# Nanobody mutations against a Treponema VapC toxin

The target was a type II toxin-antitoxin system VapC family toxin from Treponema sp.

Target sequence: MIILDTHTLLWFLTDSHKLPEDLKKYISQEKNVSISIVSLWEIAIKKNLGKLKIDYTISQLEKLCYEKAVSILPVIPKDLYILETLERIHNDPFDRIIVCQSISNSATIISKDSTIPRYPVSVKWE

Starting nanobody, numbered sequentially along the chain: QVQLVESGGGSVQAGGSLRLSCAASGRTSSINAMAWFRQAPGKERENVAVIFLKFGSTYYAESVKGRFTISRDNAKNTVYLQMNSLKPEDTAVYYCAAGDSLIIFEDDEDEVDYWGQGTQVTVSS

The predicted pose of the binder on its target:
């Protein structure tokens, strides 16, 4: 299982050159590709605040996830049990939930972020 | 390669109007968004407006909402900025920008693939 972070999701869905071609191929070939629901939550909040500008509504992003076989993981209590004891390496609440879900699902995170690899998770970028 | 050419800049009295144009040429099929940025003397460059070419979504800086309108000519690969009710604080060099996705997180310019040379807009009191 792989989990895309919020930036990777947006670059994947828009076919952006910001996502390396080898990663696009890797994600497209993976059998079990997921995002957290908190990535859509982050997008919604940032769009509402004017801090994120994109051509897609949440409804359109949800439809694109379905079309590209990207599953949307709900946050469940077991993910939050991990969060209670997770070392406070940074303050991003969305990233911290994604880390928890990676641990609870034994998933690899696809992320360019320099902080996420400091958690006890597998991270892939290039 | 894509080239962006701005036109329509100049001097105007406060309360006046100007229309900027940005014509895109070259390999324009890879462009999915176009935008206007501006840089006033002594300030950081800021995003003014964005238009996405697939679904037509538009965004504006708070300082220009209701006064500026971004639009496109579907036939000519041209984007416009209609600037009404101009104020002296709108004085800046205005840059056309384009990118394949142009996803802007908190005015991040890293998503810009192509820049124009800029056109001066001067609004006098």
């Amino acid at each position: 299982m792989i989990i895309l972070d919020t930036h990777t999701l947006l670059w994947f869905l828009t076919d952006s050159h910001k996502l390396p071609e080898d990663l696009k191929k890797y994600i497209s070939q993976e059998k079990n590709v997921s995002i957290s629901i908190v990535s859509l939550w982050e997008i919604a909040i940032k769009k509402n605040l004017g801090k994120l500008k994109i051509d897609y509504t949440i409804s359109q992003l949800e439809k694109l996830c379905y079309e590209k076989a990207v599953s949307i993981l709900p946050v469940i209590p077991k993910d939050l049990y991990i969060l209670e004891t997770l070392e406070r390496i940074h303050n991003d609440p969305f990233d911290r939930i994604i880390v928890c879900q990676s641990i609870s699902n034994s998933a690899t995170i696809i992320s360019k972020d320099s902080t996420i690899p400091r958690y006890p998770v597998s991270v892939k970028w290039e | 390669q894509v080239q962006l050419v701005e036109s329509g800049g100049g001097s105007v009295q406060a309360g006046g109007s100007l229309r900027l144009s940005c014509a895109a040429s070259g390999r324009t099929s890879s462009i999915n968004a176009m935008a206007w940025f501006r840089q006033a003397p002594g300030k950081e460059r800021e995003n003014v407006a964005v238009i996405f070419l697939k679904f037509g979504s538009t965004y504006y800086a708070e300082s220009v909402k209701g006064r500026f309108t971004i639009s496109r000519d579907n036939a000519k690969n041209t984007v416009y900025l209609q600037m009404n009710s101009l104020k002296p604080e709108d004085t800046a060099v205005y840059y056309c920008a384009a990118g394949d996705s142009l996803i802007i997180f908190e005015d991040d310019e890293d998503e810009v693939d192509y820049w124009g040379q800029g056109t001066q807009v001067t609004v006098s009191s």

All structures and binding changes here came from computation, and none was checked by experiment.

## 1. Positions 55 and 100

The first candidate combined p.Phe55Asn in the nanobody's CDR2 with p.Asp100Ser in CDR3. Phe55 had rested against target Asp55 and Tyr56, while Asp100 had hydrogen-bonded to target His17.

Computed binding fell sharply, and the starting sequence remained the working design. No reliable bound structure emerged, so the cause was unclear, though losing the aromatic ring may have contributed.

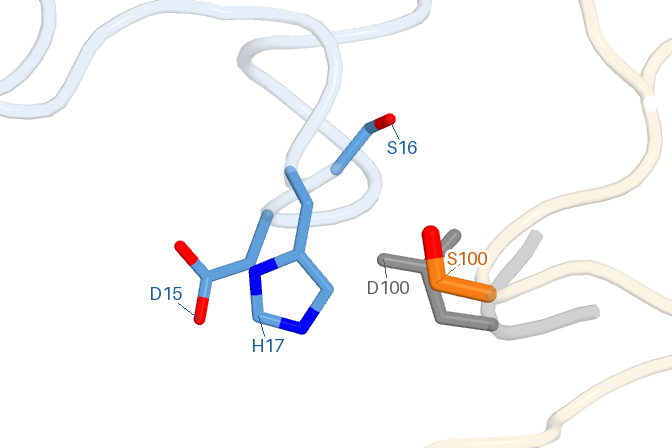
The p.Asp100Ser site near target Asp15, Ser16 and His17, with the old side chain gray, the new one orange and target residues blue. Each close-up shows one of several predicted models, with close polar atoms joined by dashes; some don't hold up in repeat predictions, and the text doesn't count them.

## 2. Positions 55, 104 and 113

Next came p.Phe55His, with p.Ile104Val and p.Asp113Glu in CDR3. Phe55 had covered target Asp55 and Tyr56, Ile104 had lain against target Lys53 and paired with its backbone, and Asp113 had hydrogen-bonded to target His17.

The set was predicted to be harmless but no improvement, and was not kept. His55 preserved the packing and added a hydrogen bond to the target's Asp55 backbone, Val104 behaved like isoleucine, and Glu113 made no lasting contact. Gains and losses may have cancelled.

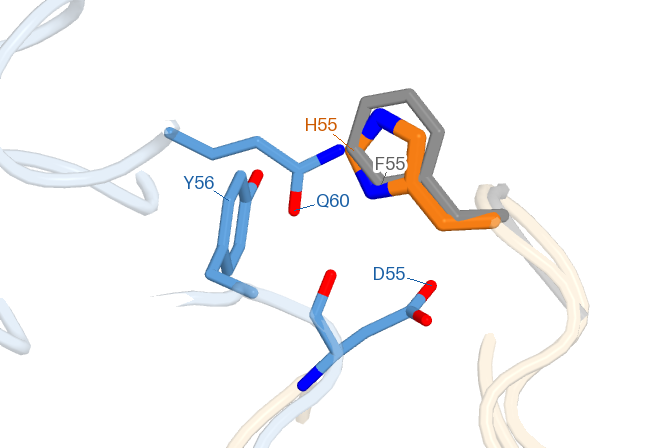
The p.Phe55His site beside target Asp55, Tyr56 and Gln60.

## 3. Positions 55, 100 and 105

This candidate joined p.Phe55His to p.Asp100Arg and p.Phe105Glu. Phe55 had touched target Asp55 and Tyr56, Asp100 had held target His17, and CDR3's Phe105 had leaned on target His7, Leu10 and Leu52.

Computed binding went up, making this the working design. His55 kept phenylalanine's contacts, Arg100 had no stable partner, and Glu105 traded hydrophobic packing for a hydrogen bond to target His7. A polar group may have suited that histidine, but no single mutation could be credited.

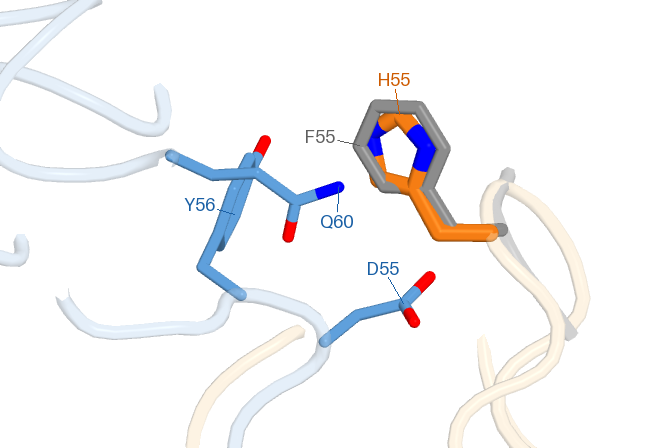
Target Asp55, Tyr56 and Gln60 around p.Phe55His.

## 4. Positions 52, 59 and 106

Here CDR2 received p.Phe52Tyr and p.Tyr59Thr, and CDR3 received p.Glu106Arg. Phe52 had spanned target Lys53 to Asp55, Tyr59 had packed on target Lys53 and Ile54 and hydrogen-bonded to the latter's backbone, and Glu106 had paired backbones with target Lys51.

The combination was predicted to be very harmful and was dropped. The complex could not be modelled reliably. Threonine was plausibly too short to replace tyrosine, and arginine may have been repelled by the lysine-rich loop.

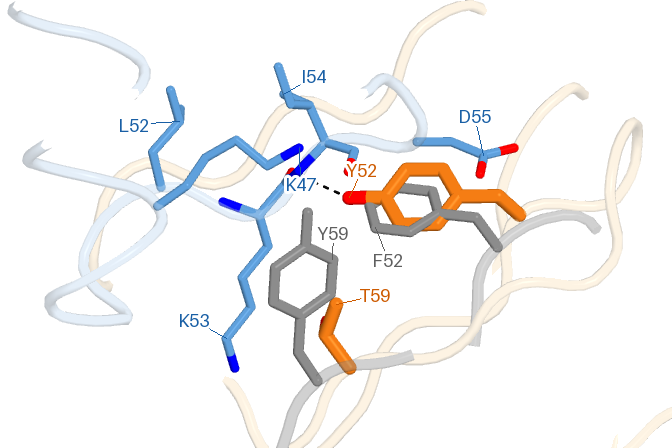
The p.Phe52Tyr and p.Tyr59Thr sites with target Lys47 and Leu52 through Asp55.

## 5. Positions 52, 56 and 57

The mutations were p.Phe52Thr, p.Gly56Leu and p.Ser57Asn, all in CDR2. Phe52 had covered target Lys53 to Asp55. Gly56 had only grazed that aspartate, whereas Ser57 had hydrogen-bonded to it.

Computed binding went down steeply, leaving the working design unchanged. With no trustworthy placement to inspect, lost ring packing and a turn strained by replacing glycine were only possible explanations.

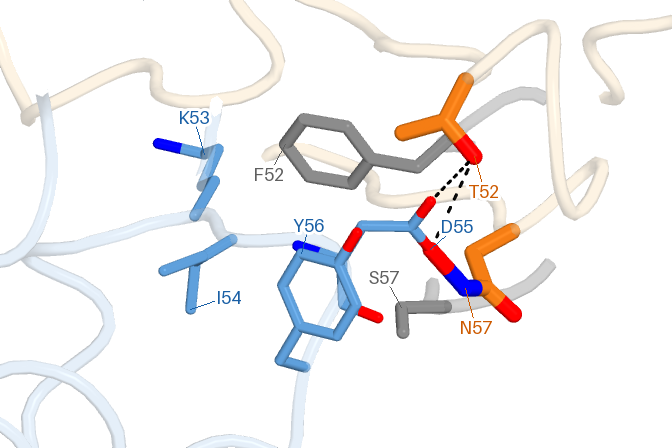
The p.Ser57Asn and p.Phe52Thr sites against target Lys53 through Tyr56.

## 6. Position 52

A lone mutation, p.Phe52Leu, replaced the ring lying across target Lys53, Ile54 and Asp55.

It was predicted to be harmful and was discarded. Leu52 reached the same residues, but the binder's His55, Ser57 and Tyr59 lost packing on target Tyr56, Asp55 and Ile54, respectively. The broad, flat ring probably helped seat the surrounding CDR2 residues.

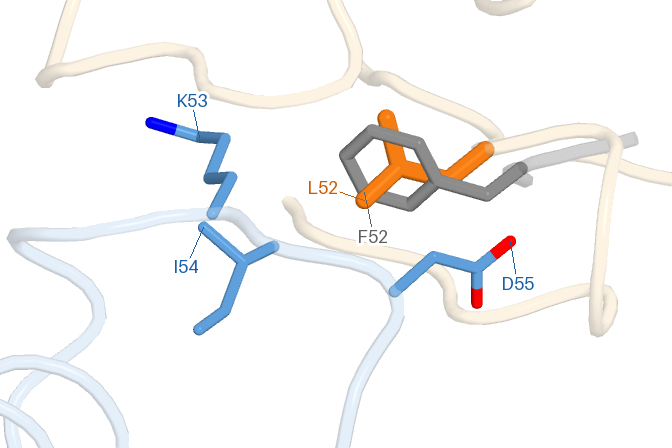
The p.Phe52Leu site facing target Lys53, Ile54 and Asp55.

## 7. Positions 57 and 105

This candidate paired p.Ser57His with p.Glu105Gln. Ser57 had hydrogen-bonded to target Asp55 through both backbone and side chain, and Glu105 had bonded to target His7.

Computed binding declined, so neither was retained. His57 touched the aspartate without hydrogen bonding, while Gln105 still bonded to the histidine. Either the missing bonds or the missing negative charge could have been responsible.

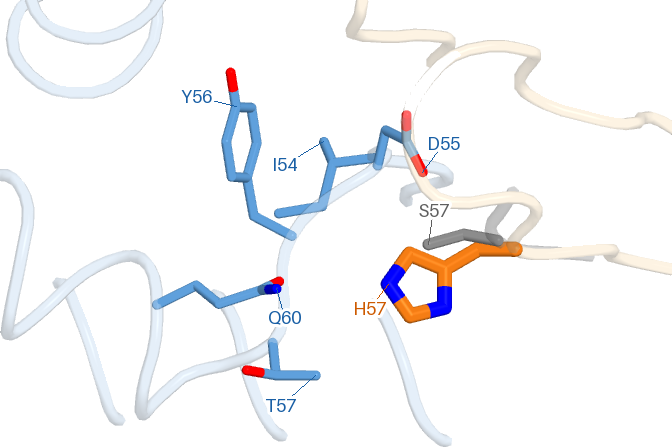
The p.Ser57His site near target Ile54 through Thr57 and Gln60.

## 8. Positions 102 and 103

Neighbouring CDR3 residues changed through p.Leu102Pro and p.Ile103Trp. Leu102 had touched target Thr14, and Ile103 had sat against target Leu10, Trp11 and Ile54.

The pair was predicted to be helpful and entered the working design. Pro102 added packing on target Tyr56 and a backbone hydrogen bond with target Asp55. Trp103 kept isoleucine's partners and also reached target His7 and Leu52. The indole likely filled this largely hydrophobic patch more completely, while proline may have stiffened the loop.

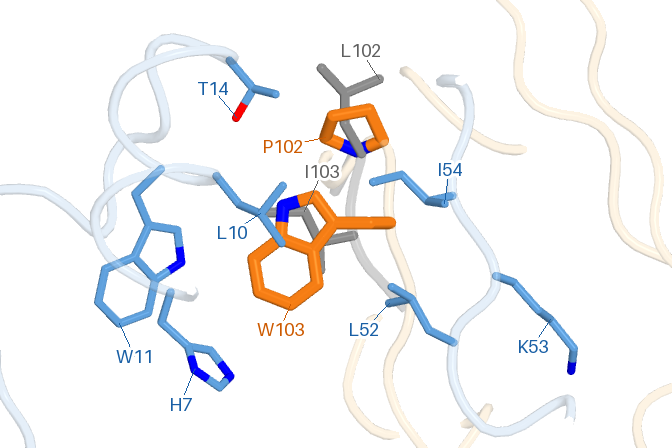
The p.Ile103Trp and p.Leu102Pro sites among target His7, Leu10, Trp11, Thr14 and Leu52 through Ile54.

## 9. Positions 53, 57 and 108

This candidate carried p.Leu53Arg and p.Ser57Tyr in CDR2, plus p.Asp108Glu in CDR3. Leu53 had merely brushed target Asp55, Ser57 had hydrogen-bonded to it, and Asp108 had formed a salt bridge with target Lys53.

Computed binding rose, and all were carried forward. Tyr57 stretched along target Asp55, Tyr56, Thr57 and Gln60, hydrogen-bonding to the glutamine. Arg53 stayed peripheral and Glu108 had no consistent partner, while binder Glu106 gained a salt bridge to target Lys51. Tyrosine's wider coverage was a plausible cause, though it was not isolated.

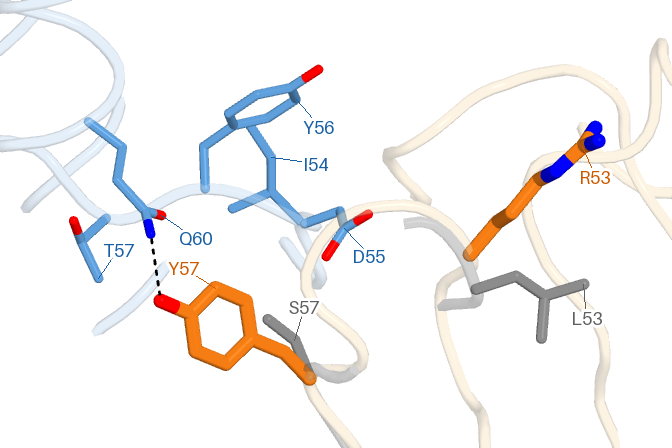
The p.Ser57Tyr and p.Leu53Arg sites with target Ile54 through Thr57 and Gln60.

## 10. Positions 57, 102 and 103

Next were p.Tyr57His, p.Pro102Phe and p.Trp103Ile. Tyr57 had covered target Asp55 to Thr57 and Gln60, Pro102 had touched target Thr14, Asp55 and Tyr56, and Trp103 had occupied the patch around target Leu10.

Together they lowered computed binding and were set aside. Phe102 matched proline's contacts. His57 still bonded to target Gln60 but lost target Thr57, and Ile103 missed target Trp11 and Leu52. The smaller side chains probably covered too little surface.

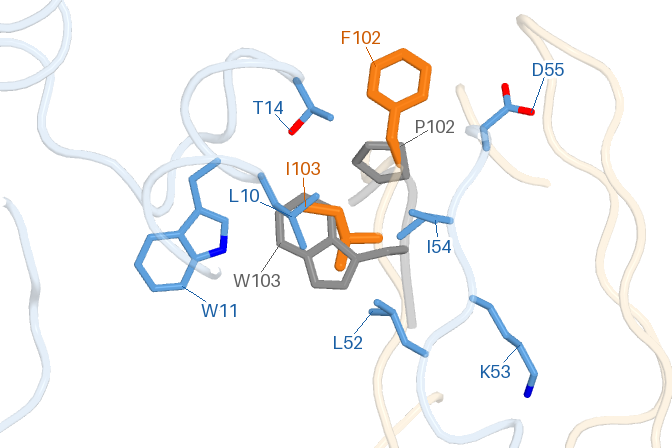
The p.Trp103Ile and p.Pro102Phe sites near target Leu10, Trp11, Thr14 and Leu52 through Asp55.

## 11. Position 104

The only mutation was p.Ile104Leu, at a residue whose backbone had hydrogen-bonded to that of target Lys53.

The swap was predicted to be helpful and joined the working design. The backbone bond persisted, and binder Val50 now packed against the same lysine. Leu104 itself gained no contact, so the reason was uncertain; moving the branch away from the backbone may have eased the local fit.

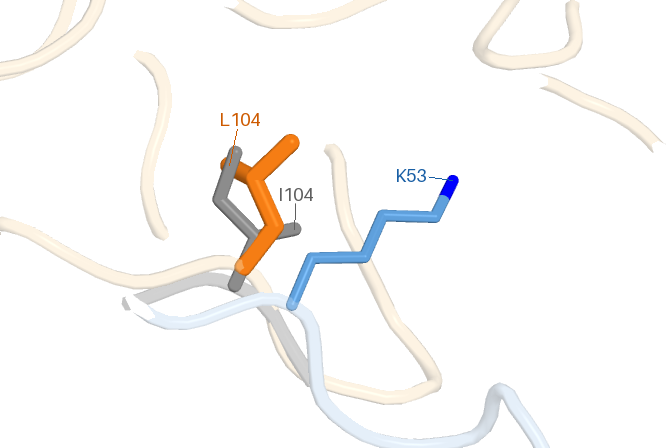
The p.Ile104Leu site beside target Lys53.

## 12. Positions 57 and 111

Here p.Tyr57Leu accompanied p.Glu111Gln in CDR3. Tyr57 had extended to target Thr57 and Gln60, and Glu111 had formed a salt bridge with target Lys18.

Computed binding went down, and the working design stood. Leu57 reached only target Asp55 and Tyr56, Gln111 lost the lysine, and binder Arg100 let go of target His17, which it had by then engaged. Shorter reach and a neutralized charge may both have mattered.

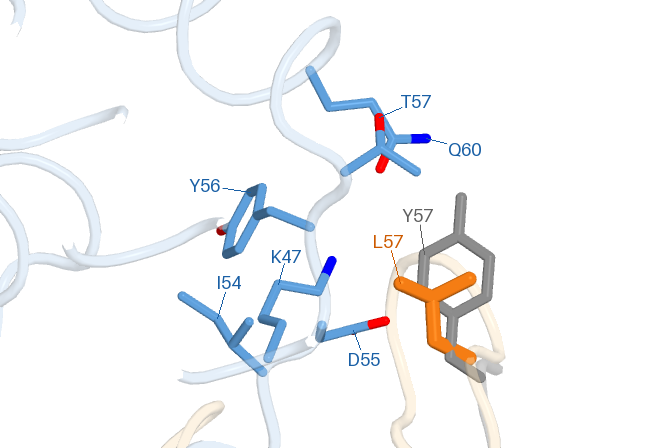
The p.Tyr57Leu site with target Lys47, Ile54 through Thr57 and Gln60.

## 13. Position 104

With p.Leu104Ser, a small polar residue replaced the leucine that had paired backbones with target Lys53.

This was predicted to be harmful and was not adopted. The backbone bond survived, and binder Glu105 even gained a salt bridge to target Lys46, but binder Val50 lost its packing on target Lys53. Leucine's shape and bulk seemed to support the interface indirectly.

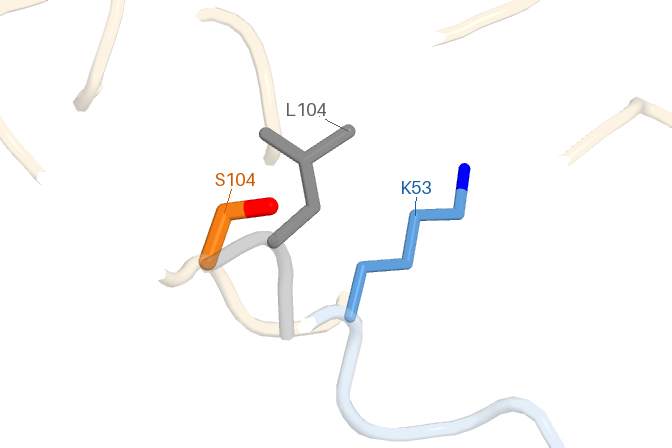
Target Lys53 next to p.Leu104Ser.

## 14. Positions 57, 59 and 104

This candidate combined p.Tyr57Asp, p.Tyr59Leu and p.Leu104Tyr. Tyr57 had lain along target Asp55 to Thr57 and Gln60, Tyr59 had held target Lys53 and Ile54, and Leu104 had bonded to the target's Lys53 backbone.

Computed binding dropped heavily, and the set was abandoned. No dependable complex was obtained. Asp57 may have repelled the target's Asp55, Leu59 lacked a hydroxyl for hydrogen bonding, and Tyr104 may have been too bulky.

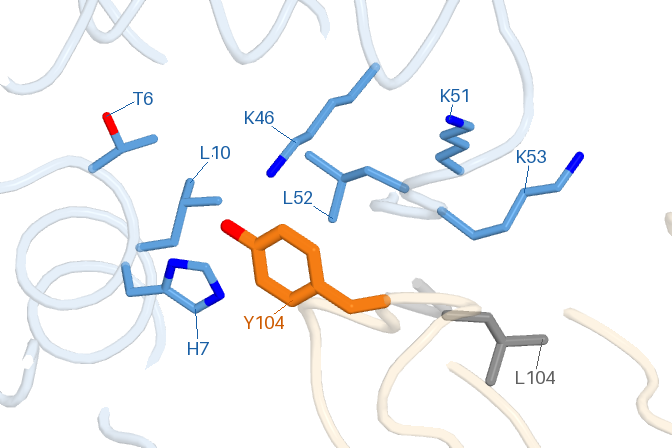
The p.Leu104Tyr site with target Thr6, His7, Leu10, Lys46 and Lys51 through Lys53.

## 15. Positions 57 and 105

Tryptophans came in through p.Tyr57Trp and p.Glu105Trp. Tyr57 had packed on target Asp55 to Thr57 and hydrogen-bonded to target Gln60, and Glu105 had bonded to target His7.

The pair was predicted to be harmful and was left out. Trp57 lost target Tyr56 and Gln60. Trp105 kept the histidine and spread onto target Leu10, Lys46 and Leu52, but binder Trp103 lost that Leu52 and binder Glu108 lost a salt bridge it had formed with target Lys53. The adjacent indoles may have competed for space.

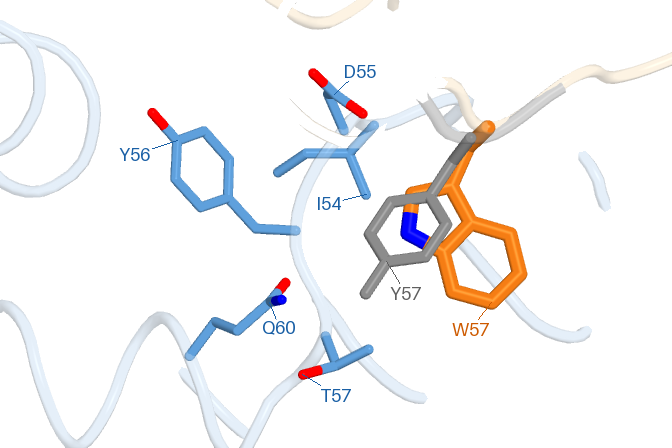
The p.Tyr57Trp site near target Ile54 through Thr57 and Gln60.

## The resulting design

Candidate 11 was the best overall, with a confidently modelled interface and computed binding far above the start. It carried p.Leu53Arg, p.Phe55His, p.Ser57Tyr, p.Asp100Arg, p.Leu102Pro, p.Ile103Trp, p.Ile104Leu, p.Phe105Glu and p.Asp108Glu.

Final sequence: QVQLVESGGGSVQAGGSLRLSCAASGRTSSINAMAWFRQAPGKERENVAVIFRKHGYTYYAESVKGRFTISRDNAKNTVYLQMNSLKPEDTAVYYCAAGRSPWLEEDEEDEVDYWGQGTQVTVSS

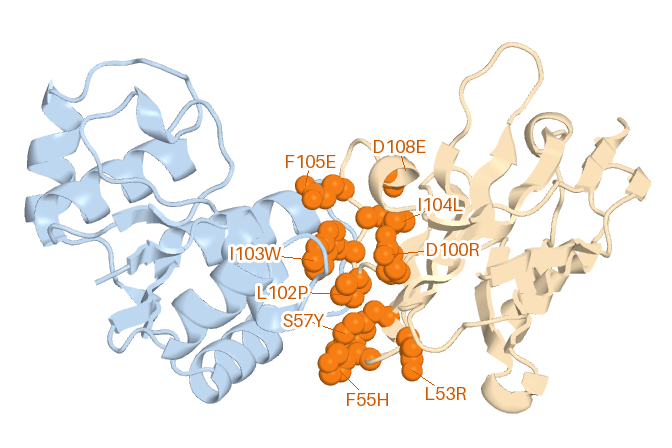
The whole final complex, with the target pale blue, the binder pale orange and side chains differing from the start as orange spheres.

## What this target wants

The predictions favored a binder that gripped the target's Lys51 to Thr57 loop from both CDR2 and CDR3. In CDR2, that meant Phe52 across the loop, a ring at 55, Tyr57 reaching target Gln60, and Tyr59 bonding to the target's Ile54 backbone.

In CDR3, binder positions 102, 104 and 106 paired backbones with that loop. The models preferred Pro102 with Trp103 in the hydrophobic patch around target Leu10 and Trp11, followed by Leu104. Glutamates at 105, 106, 108 and 111 complemented target His7, Lys51, Lys53 and Lys18, respectively.

The clearest things to avoid, each predicted to be harmful alone, were leucine at 52 and serine at 104. Replacing Tyr57 or Tyr59, shrinking Trp103 and removing those acidic charges also accompanied lower computed binding, though only in combination with other mutations.